Designing a nanobody against a plasmid stabilization protein

The target is a plasmid stabilization protein from the Parcubacteria group, possibly a single domain of it: MRRLLTTPRFDRRLETFLKRHPELTATVHRAMTVLTGERYPANFRTHKLGGILKGCLGASISFEYRIVFVLSPGTICFIDIGTHDEVYR

The starting nanobody, numbered sequentially along its chain: QVQLVETGGGLVQPGGSLKLSCAASGSTSSILNMGWYRQAPGKQRELVATMNKFGMELSEDSVKGRFTISRDNAKNTVYLQMNSLKPEDTAVYYCNAFVRARRIQTYWGQGTQVTVSS

Here is the predicted structure of the unmutated complex.
Amino acid sequence: MRRLLTTPRFDRRLETFLKRHPELTATVHRAMTVLTGERYPANFRTHKLGGILKGCLGASISFEYRIVFVLSPGTICFIDIGTHDEVYR
Amino acid sequence: QVQLVETGGGLVQPGGSLKLSCAASGSTSSILNMGWYRQAPGKQRELVATMNKFGMELSEDSVKGRFTISRDNAKNTVYLQMNSLKPEDTAVYYCNAFVRARRIQTYWGQGTQVTVSS
Repeated sequence: MRRLLTTPRFDRRLETFLKRHPELTATVHRAMTVLTGERYPANFRTHKLGGILKGCLGASISFEYRIVFVLSPGTICFIDIGTHDEVYR
Repeated sequence: QVQLVETGGGLVQPGGSLKLSCAASGSTSSILNMGWYRQAPGKQRELVATMNKFGMELSEDSVKGRFTISRDNAKNTVYLQMNSLKPEDTAVYYCNAFVRARRIQTYWGQGTQVTVSS
């Protein structure tokens, strides 16, 4: 399993997100845990991002919400969380 | 800065029960979420059940009605009561915690073996 890292911005964005969506706390933490692993569920629809987010990956937490992260050997760093429009543009 | 220690695993017959405990020590006031994952041989680690500090929980469909997660906030301990155990519940059970220190971090216990077999 990869070591889990975050940025200060992600920590603030997650805190704000979970204050607005407290019912999603366990769902988000489960998603972050699964993303430290080797194989990702198909319903995450994990894919490479382009443009300003080149080098990042995006995954679906739910129909509306996305999480953005960077993979490196032995680590995953979480960058952003929010709606599709908030995180992809 | 958080240590997690699981206890309660073992060998049990189908239909039996076990209660797992996970005690957290260290900087425990910053724990956001605690819970249980399991990993069977050749499979990825999967969610069993989690509970945040406010008692909101999530559990895997295959264990609903059979497994109950609970928490003793005074002891920073989470429990997994496992009833009606089946051979497919055989796995190493890991305690997990999400913690808000300077950054959000995750911690794992060493795991405890649960074996359901005749």

All structures and outcomes here are computed predictions, not measurements.

1. Problem: The binder's Leu58, in CDR2, rests against target Ala26 and Arg30. Is L58F likely to gain or lose affinity? Solution: It is likely to gain, and this design becomes the parent sequence. Phe58 touches only Ala26, but binder Asn33 and Asn52 gain hydrogen bonds to target His29 and the Pro22 backbone. The ring may help by reseating the neighboring loops.

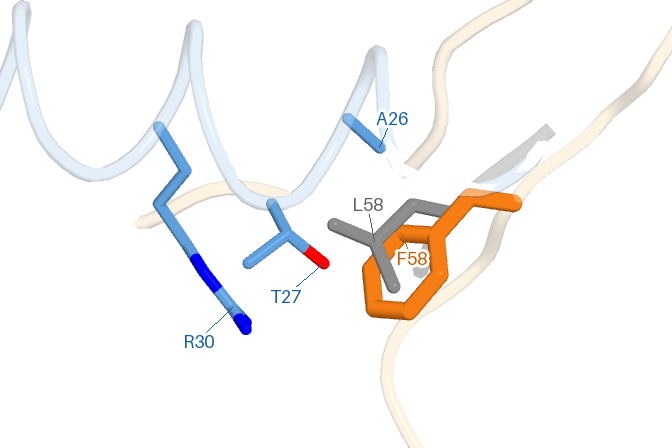
L58F beside target Ala26, Thr27 and Arg30, with the old side chain gray, the new one orange and the target blue. The close-ups each come from a single predicted structure, whose polar contacts are dashed; the description keeps to bonds found in a majority of the models.

2. Problem: Binder Met56 (CDR2) contacts target Pro22 and Glu23, while Arg100 (CDR3) touches target Asp11 and forms a salt bridge with Glu15. Does predicted binding rise after M56F and R100E? Solution: No, it falls sharply, and no reliable complex emerges. Placing glutamate beside two acidic residues probably causes repulsion, though the bulkier Phe56 may contribute.

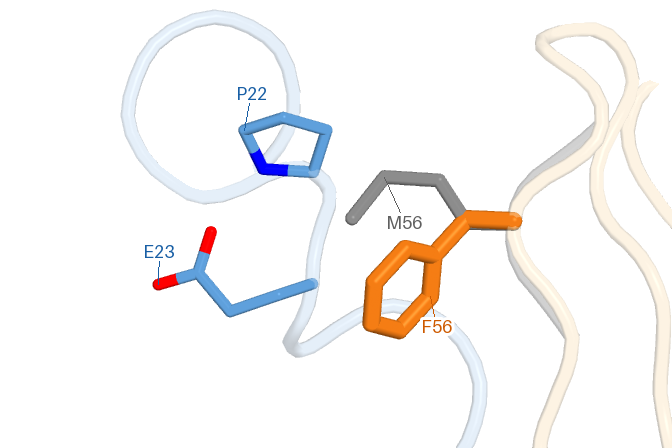
M56F laid onto the earlier pose, near target Pro22 and Glu23.

3. Problem: Binder Thr106 (CDR3) lies against target Leu4. Is T106I predicted to bind worse than the parent sequence? Solution: Yes, far worse. Ile106 still touches Leu4, while binder Phe98 loses it and other contacts rearrange. These changes do not clearly explain so large a drop.

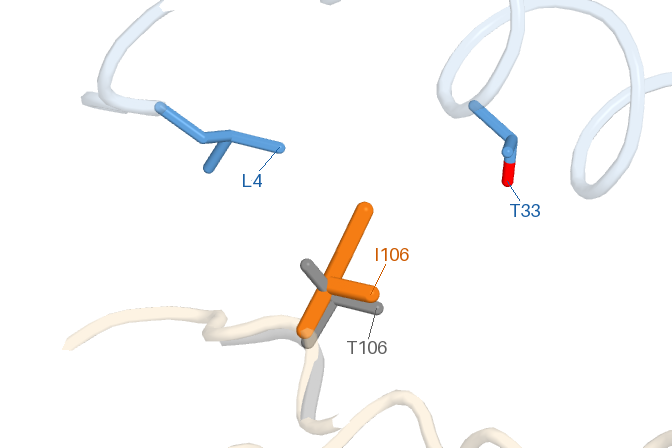
T106I with target Leu4 and Thr33.

4. Problem: Binder Phe98 (CDR3) nestles against target Leu4, His29 and Met32, and Arg100 pairs with target Glu15. Should F98L with R100E be avoided? Solution: Yes, predicted binding drops steeply, with no dependable placement of the binder. Charge reversal is again a suspect, but leucine may also cover the target's patch less fully than a ring.

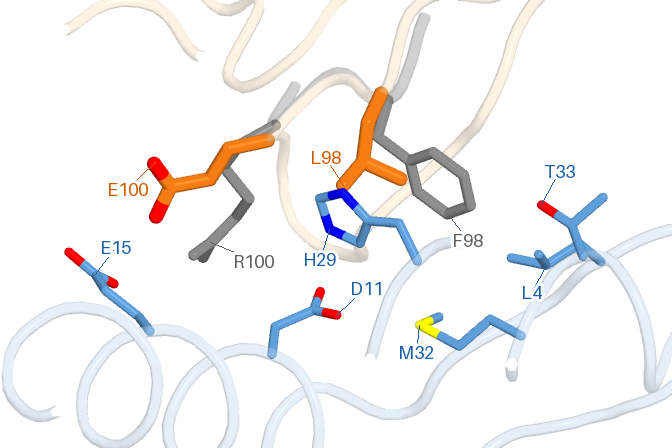
F98L and R100E laid onto the earlier pose, near target Leu4, Asp11, Glu15, His29 and Met32.

5. Problem: Binder Phe58 touches target Ala26, and Arg102 (CDR3) grazes target Asp11. Before I order F58Q with R102S, is the pair expected to hurt binding? Solution: Yes, badly. Both new residues keep those contacts, but binder Phe98 and Thr106 leave target Leu4. Losing positive charge near Asp11 could matter, though neither mutation is isolated here.

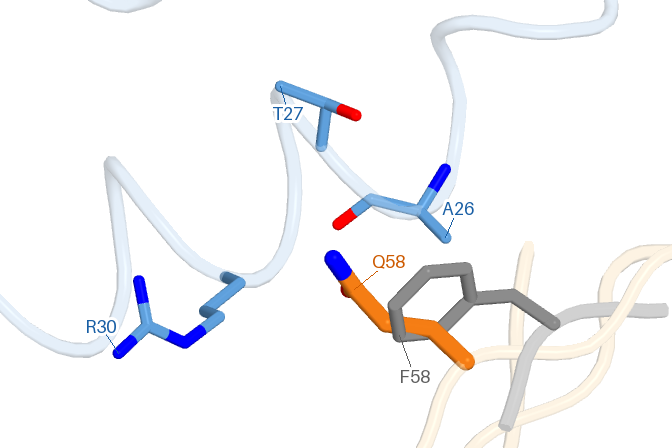
F58Q with target Ala26, Thr27 and Arg30.

6. Problem: Binder Met34 (CDR1) has no stable target contact, Met56 touches target Pro22 and Glu23, and Thr106 touches target Leu4. Assess the likely affinity after M34T, M56A and T106L. Solution: A gain is predicted, and all three enter the parent sequence. Thr34 brushes target His29, Ala56 keeps Pro22, and Leu106 reaches Thr36. Binder Leu32 and Tyr37 pick up target Glu15 and His29, suggesting a better overall fit that cannot be credited to one mutation.

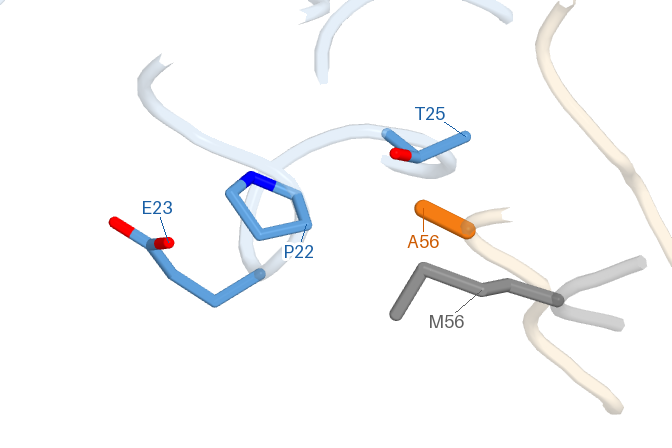
M56A with target Pro22, Glu23 and Thr25.

7. Problem: Binder Phe54 (CDR2) lies across target Glu15, Leu18 and Lys19, while Arg103 (CDR3) touches target Pro8 and forms a salt bridge with Asp11. Does modelled binding rise after F54Q and R103N? Solution: No, it falls a long way. Gln54 retains only Lys19, and Asn103 merely skims Thr6 and Asp11. Hydrophobic coverage and a charge pair disappear together, and either loss could be responsible.

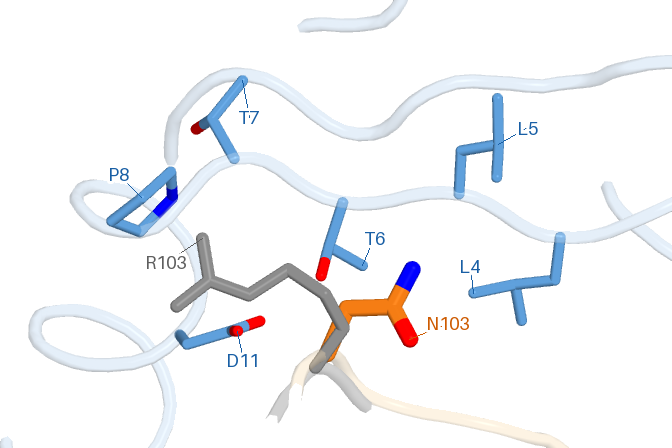
R103N with target Thr6, Pro8 and Asp11.

8. Problem: Binder Gly35 (CDR1) just reaches target His29, Phe54 covers the helix around target Leu18, and Arg103 pairs with target Asp11. Is a design with G35P, F54V and R103G expected to bind worse than the parent sequence? Solution: Yes, much worse, with no credible docking. Proline may distort the binder's backbone, while the other two mutations remove large contacting side chains.

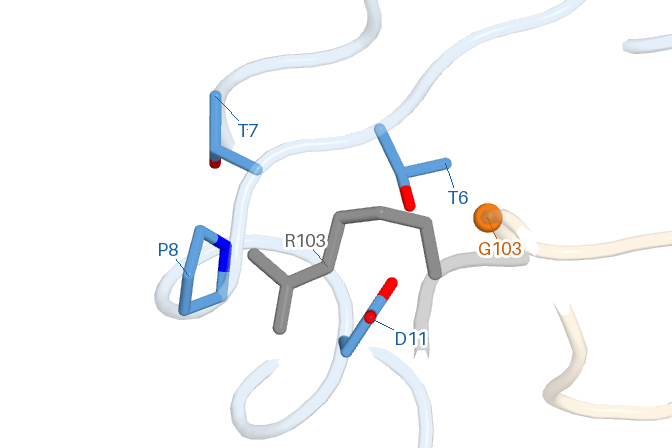
R103G with target Thr6, Thr7, Pro8 and Asp11.

9. Problem: Binder Gly35 sits at the edge of target His29, and Asn96 (CDR3) hydrogen-bonds to target His29 and Thr33. Should G35I with N96V be avoided? Solution: Yes, computed binding drops heavily. Ile35 presses on His29, but Val96 makes no lasting contact and binder Tyr37 loses His29. Valine's side chain cannot replace the hydrogen bonds, and isoleucine may crowd the site.

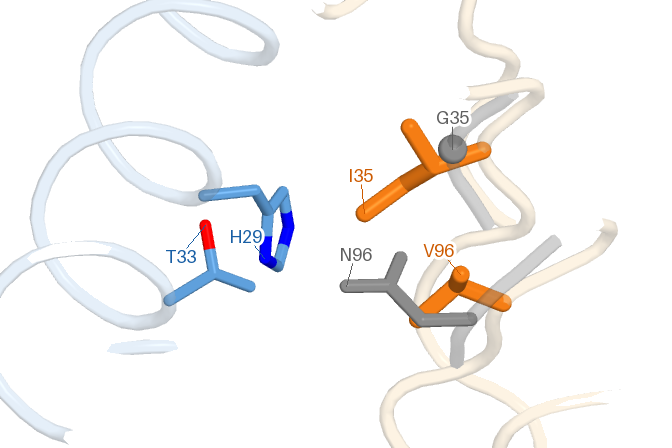
N96V and G35I with target His29 and Thr33.

10. Problem: Binder Phe58 rests on target Ala26. Before I order F58Q alone, is it predicted to hurt binding? Solution: No, it is essentially neutral, and the parent sequence stays. Gln58 hydrogen-bonds to the backbone of target Glu23, Thr25 and Ala26, plausibly compensating for the ring. The loss in design 5 may therefore reflect R102S or that design's different parent sequence.

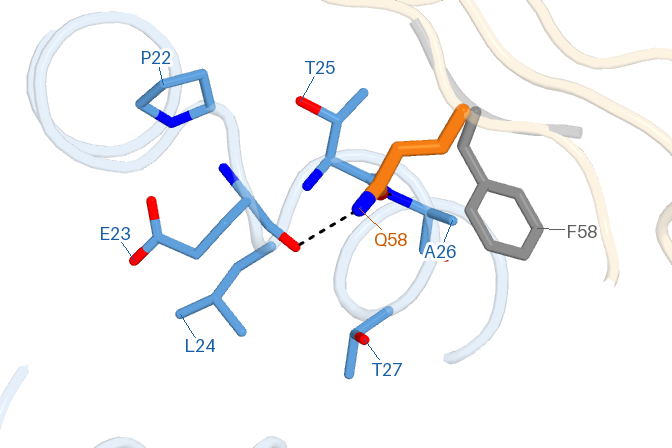
F58Q with target Glu23, Thr25 and Ala26.

11. Problem: Binder Leu106 contacts target Thr36. Is L106S likely to gain or lose affinity? Solution: Likely neither, so leucine stays. Ser106 hardly reaches target Leu4, while hydrogen bonds around target His29 rearrange. The Thr36 contact seems dispensable, although design 3 shows that this position does not accept everything.

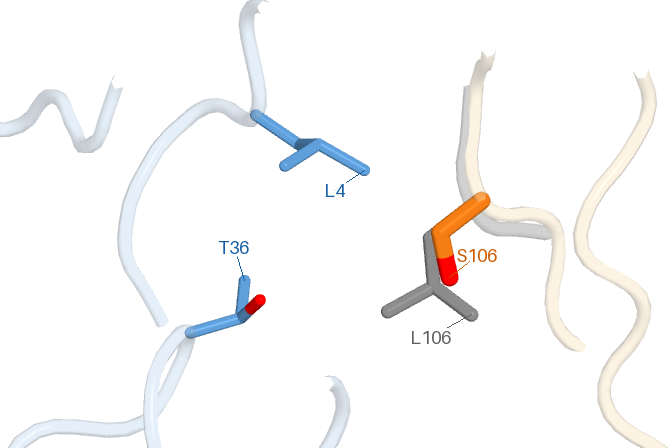
L106S with target Leu4 and Thr36.

12. Problem: Binder Gly35 makes only glancing contact with target His29. Determine whether predicted binding rises after G35A. Solution: No, it stays flat, and glycine is kept. Ala35 settles against His29 without changing other contacts. There appears to be room for a methyl group, but little reward for it.

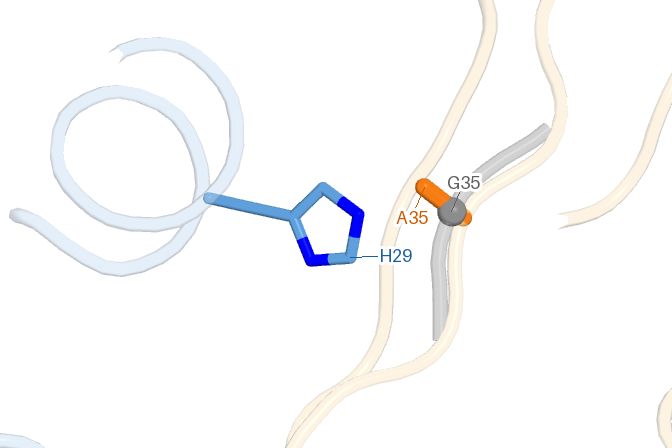
G35A with target His29.

13. Problem: Binder Asn33 (CDR1) touches and hydrogen-bonds to target His29. Is N33D predicted to bind worse than the parent sequence? Solution: No, it is about equivalent, and is not carried forward. Asp33 keeps both interactions, probably because it matches asparagine in size and can also accept a hydrogen bond.

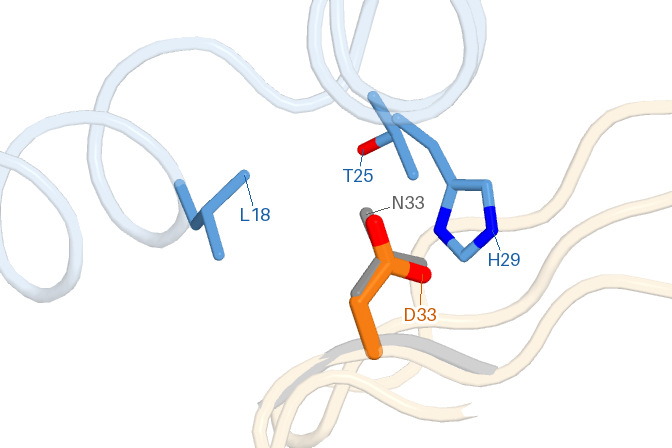
N33D with target Leu18, Thr25 and His29.

14. Problem: Binder Phe54 spans target Glu15, Leu18 and Lys19, and Arg100 engages target Asp11 and Glu15. Should F54M with R100S be avoided? Solution: Yes, modelled binding drops greatly. Neither new residue holds a stable contact. Flexible methionine may be a poor substitute for a flat ring, and serine lacks arginine's reach and charge.

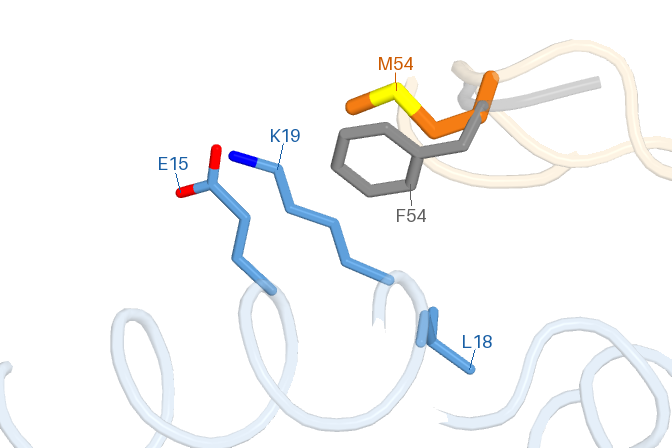
F54M with target Glu15, Leu18 and Lys19.

15. Problem: Binder Arg100 and Arg103 form salt bridges with target Glu15 and Asp11 respectively, and Gln105 (CDR3) grazes target Leu4. Before I order R100W, R103S and Q105H together, are they expected to hurt binding? Solution: Yes, severely, and the binder shifts. Trp100 touches both acidic residues and Ser103 touches Asp11, while His105 has no consistent partner. Contact without charge pairing seems insufficient, though the three effects cannot be separated.

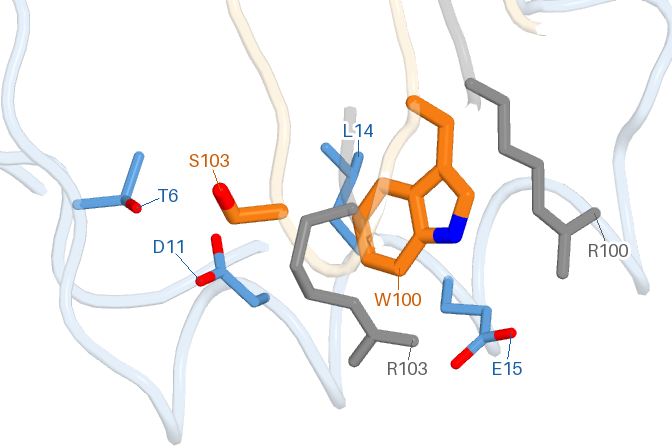
R100W and R103S near target Asp11, Leu14 and Glu15, with the old binder laid onto the new pose.

16. Problem: Binder Phe98 contacts target Leu4, His29 and Met32. Assess whether F98P is likely to gain or lose affinity. Solution: It is likely to lose affinity. Pro98 keeps only Met32, and binder Tyr37 loses its hydrogen bond to target Thr33. Proline probably covers too little of the patch and may constrain the loop.

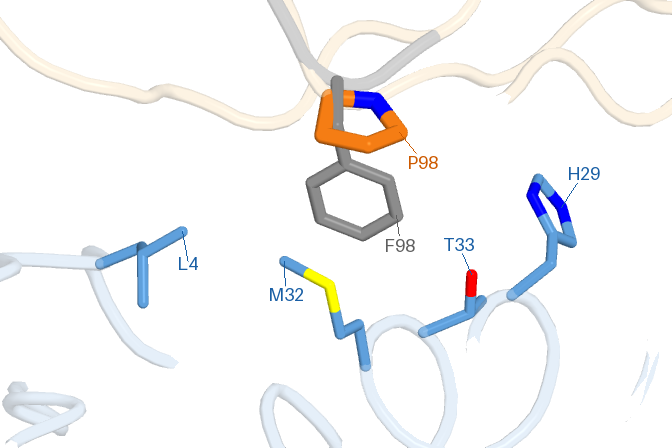
F98P with target Leu4, His29, Met32 and Thr33.

17. Problem: Binder Leu32 (CDR1) leans on target Glu15, and Phe58 on target Ala26. Does computed binding rise after L32P and F58L? Solution: No, it falls markedly. Leu58 touches target Glu23, Thr25 and Ala26, but Pro32 loses contact and neighboring Asn33 gives up its side-chain hold on target His29. Proline may disturb CDR1, and restoring Leu58 also undoes the favorable mutation of design 1.

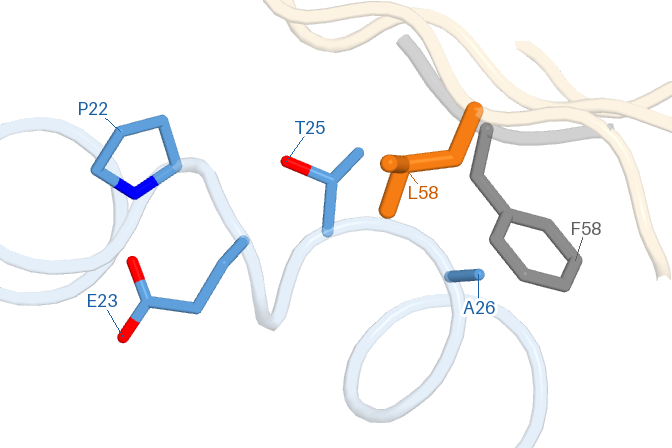
F58L with target Pro22, Glu23, Thr25 and Ala26.

18. Problem: Binder Phe54 sits on target Glu15, Leu18 and Lys19. Is F54L predicted to bind worse than the parent sequence? Solution: Yes, far worse. Leu54 finds no lasting contact, and binder Leu32, Leu47 and Thr50 each lose one. This single mutation suggests that hydrophobicity is not enough, and that the broad ring is needed to span this helix surface.

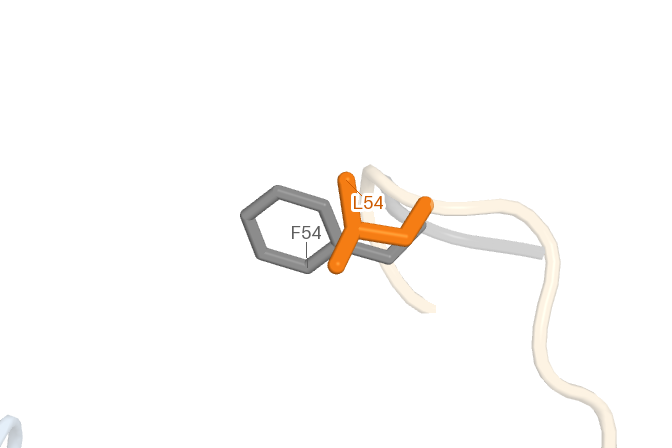
F54L with the old binder laid onto the new pose and no target residue near enough to draw.

19. Problem: Binder Asn33 hydrogen-bonds to target His29, while Ala101 (CDR3) has no regular target contact. Should N33T with A101L be avoided? Solution: No, the pair boosts predicted binding and enters the parent sequence. Binder Thr33 keeps the hydrogen bond and adds contact with target Leu18, as suits a side chain with both a hydroxyl and a methyl group. Leu101 still has no stable contact, but an indirect contribution cannot be excluded.

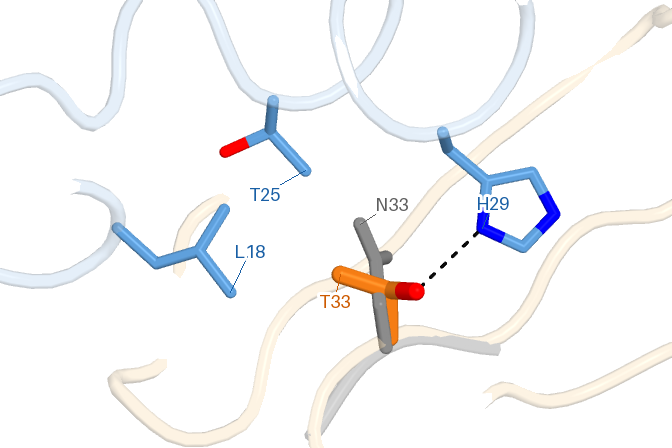
N33T with target Leu18, Thr25 and His29.

Design 19 is the best overall, with a confidently modelled interface and far better predicted binding than the start. It carries N33T, M34T, M56A, L58F, A101L and T106L.

Final sequence: QVQLVETGGGLVQPGGSLKLSCAASGSTSSILTTGWYRQAPGKQRELVATMNKFGAEFSEDSVKGRFTISRDNAKNTVYLQMNSLKPEDTAVYYCNAFVRLRRIQLYWGQGTQVTVSS

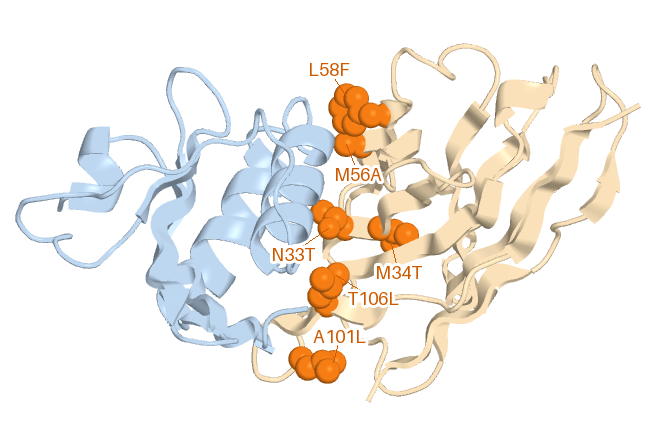
The final complex, with the target pale blue, the binder pale orange and side chains that differ from the start as orange spheres.

What does this target want? The predictions favor two aromatic anchors on the binder: Phe54 across target Glu15, Leu18 and Lys19, and Phe98 against target Leu4, His29 and Met32. They also favor positive charge facing target Asp11 and Glu15, supplied by binder Arg100, Arg103 and Lys53. Every design replacing either of those arginines fares much worse, although each carries other mutations too.

Around target His29 and Thr33, the models favor compact hydrogen-bonding side chains, such as threonine at binder position 33 and asparagine at 96, with glycine or alanine at 35. There is more freedom at binder position 58, which takes phenylalanine or glutamine, and at 106, which takes leucine or serine. The predictions argue against replacing the aromatic anchors, putting acidic or neutral residues in place of the salt-bridging arginines, and using isoleucine at 106. With less certainty, they also discourage proline in CDR1 and bulk at position 35.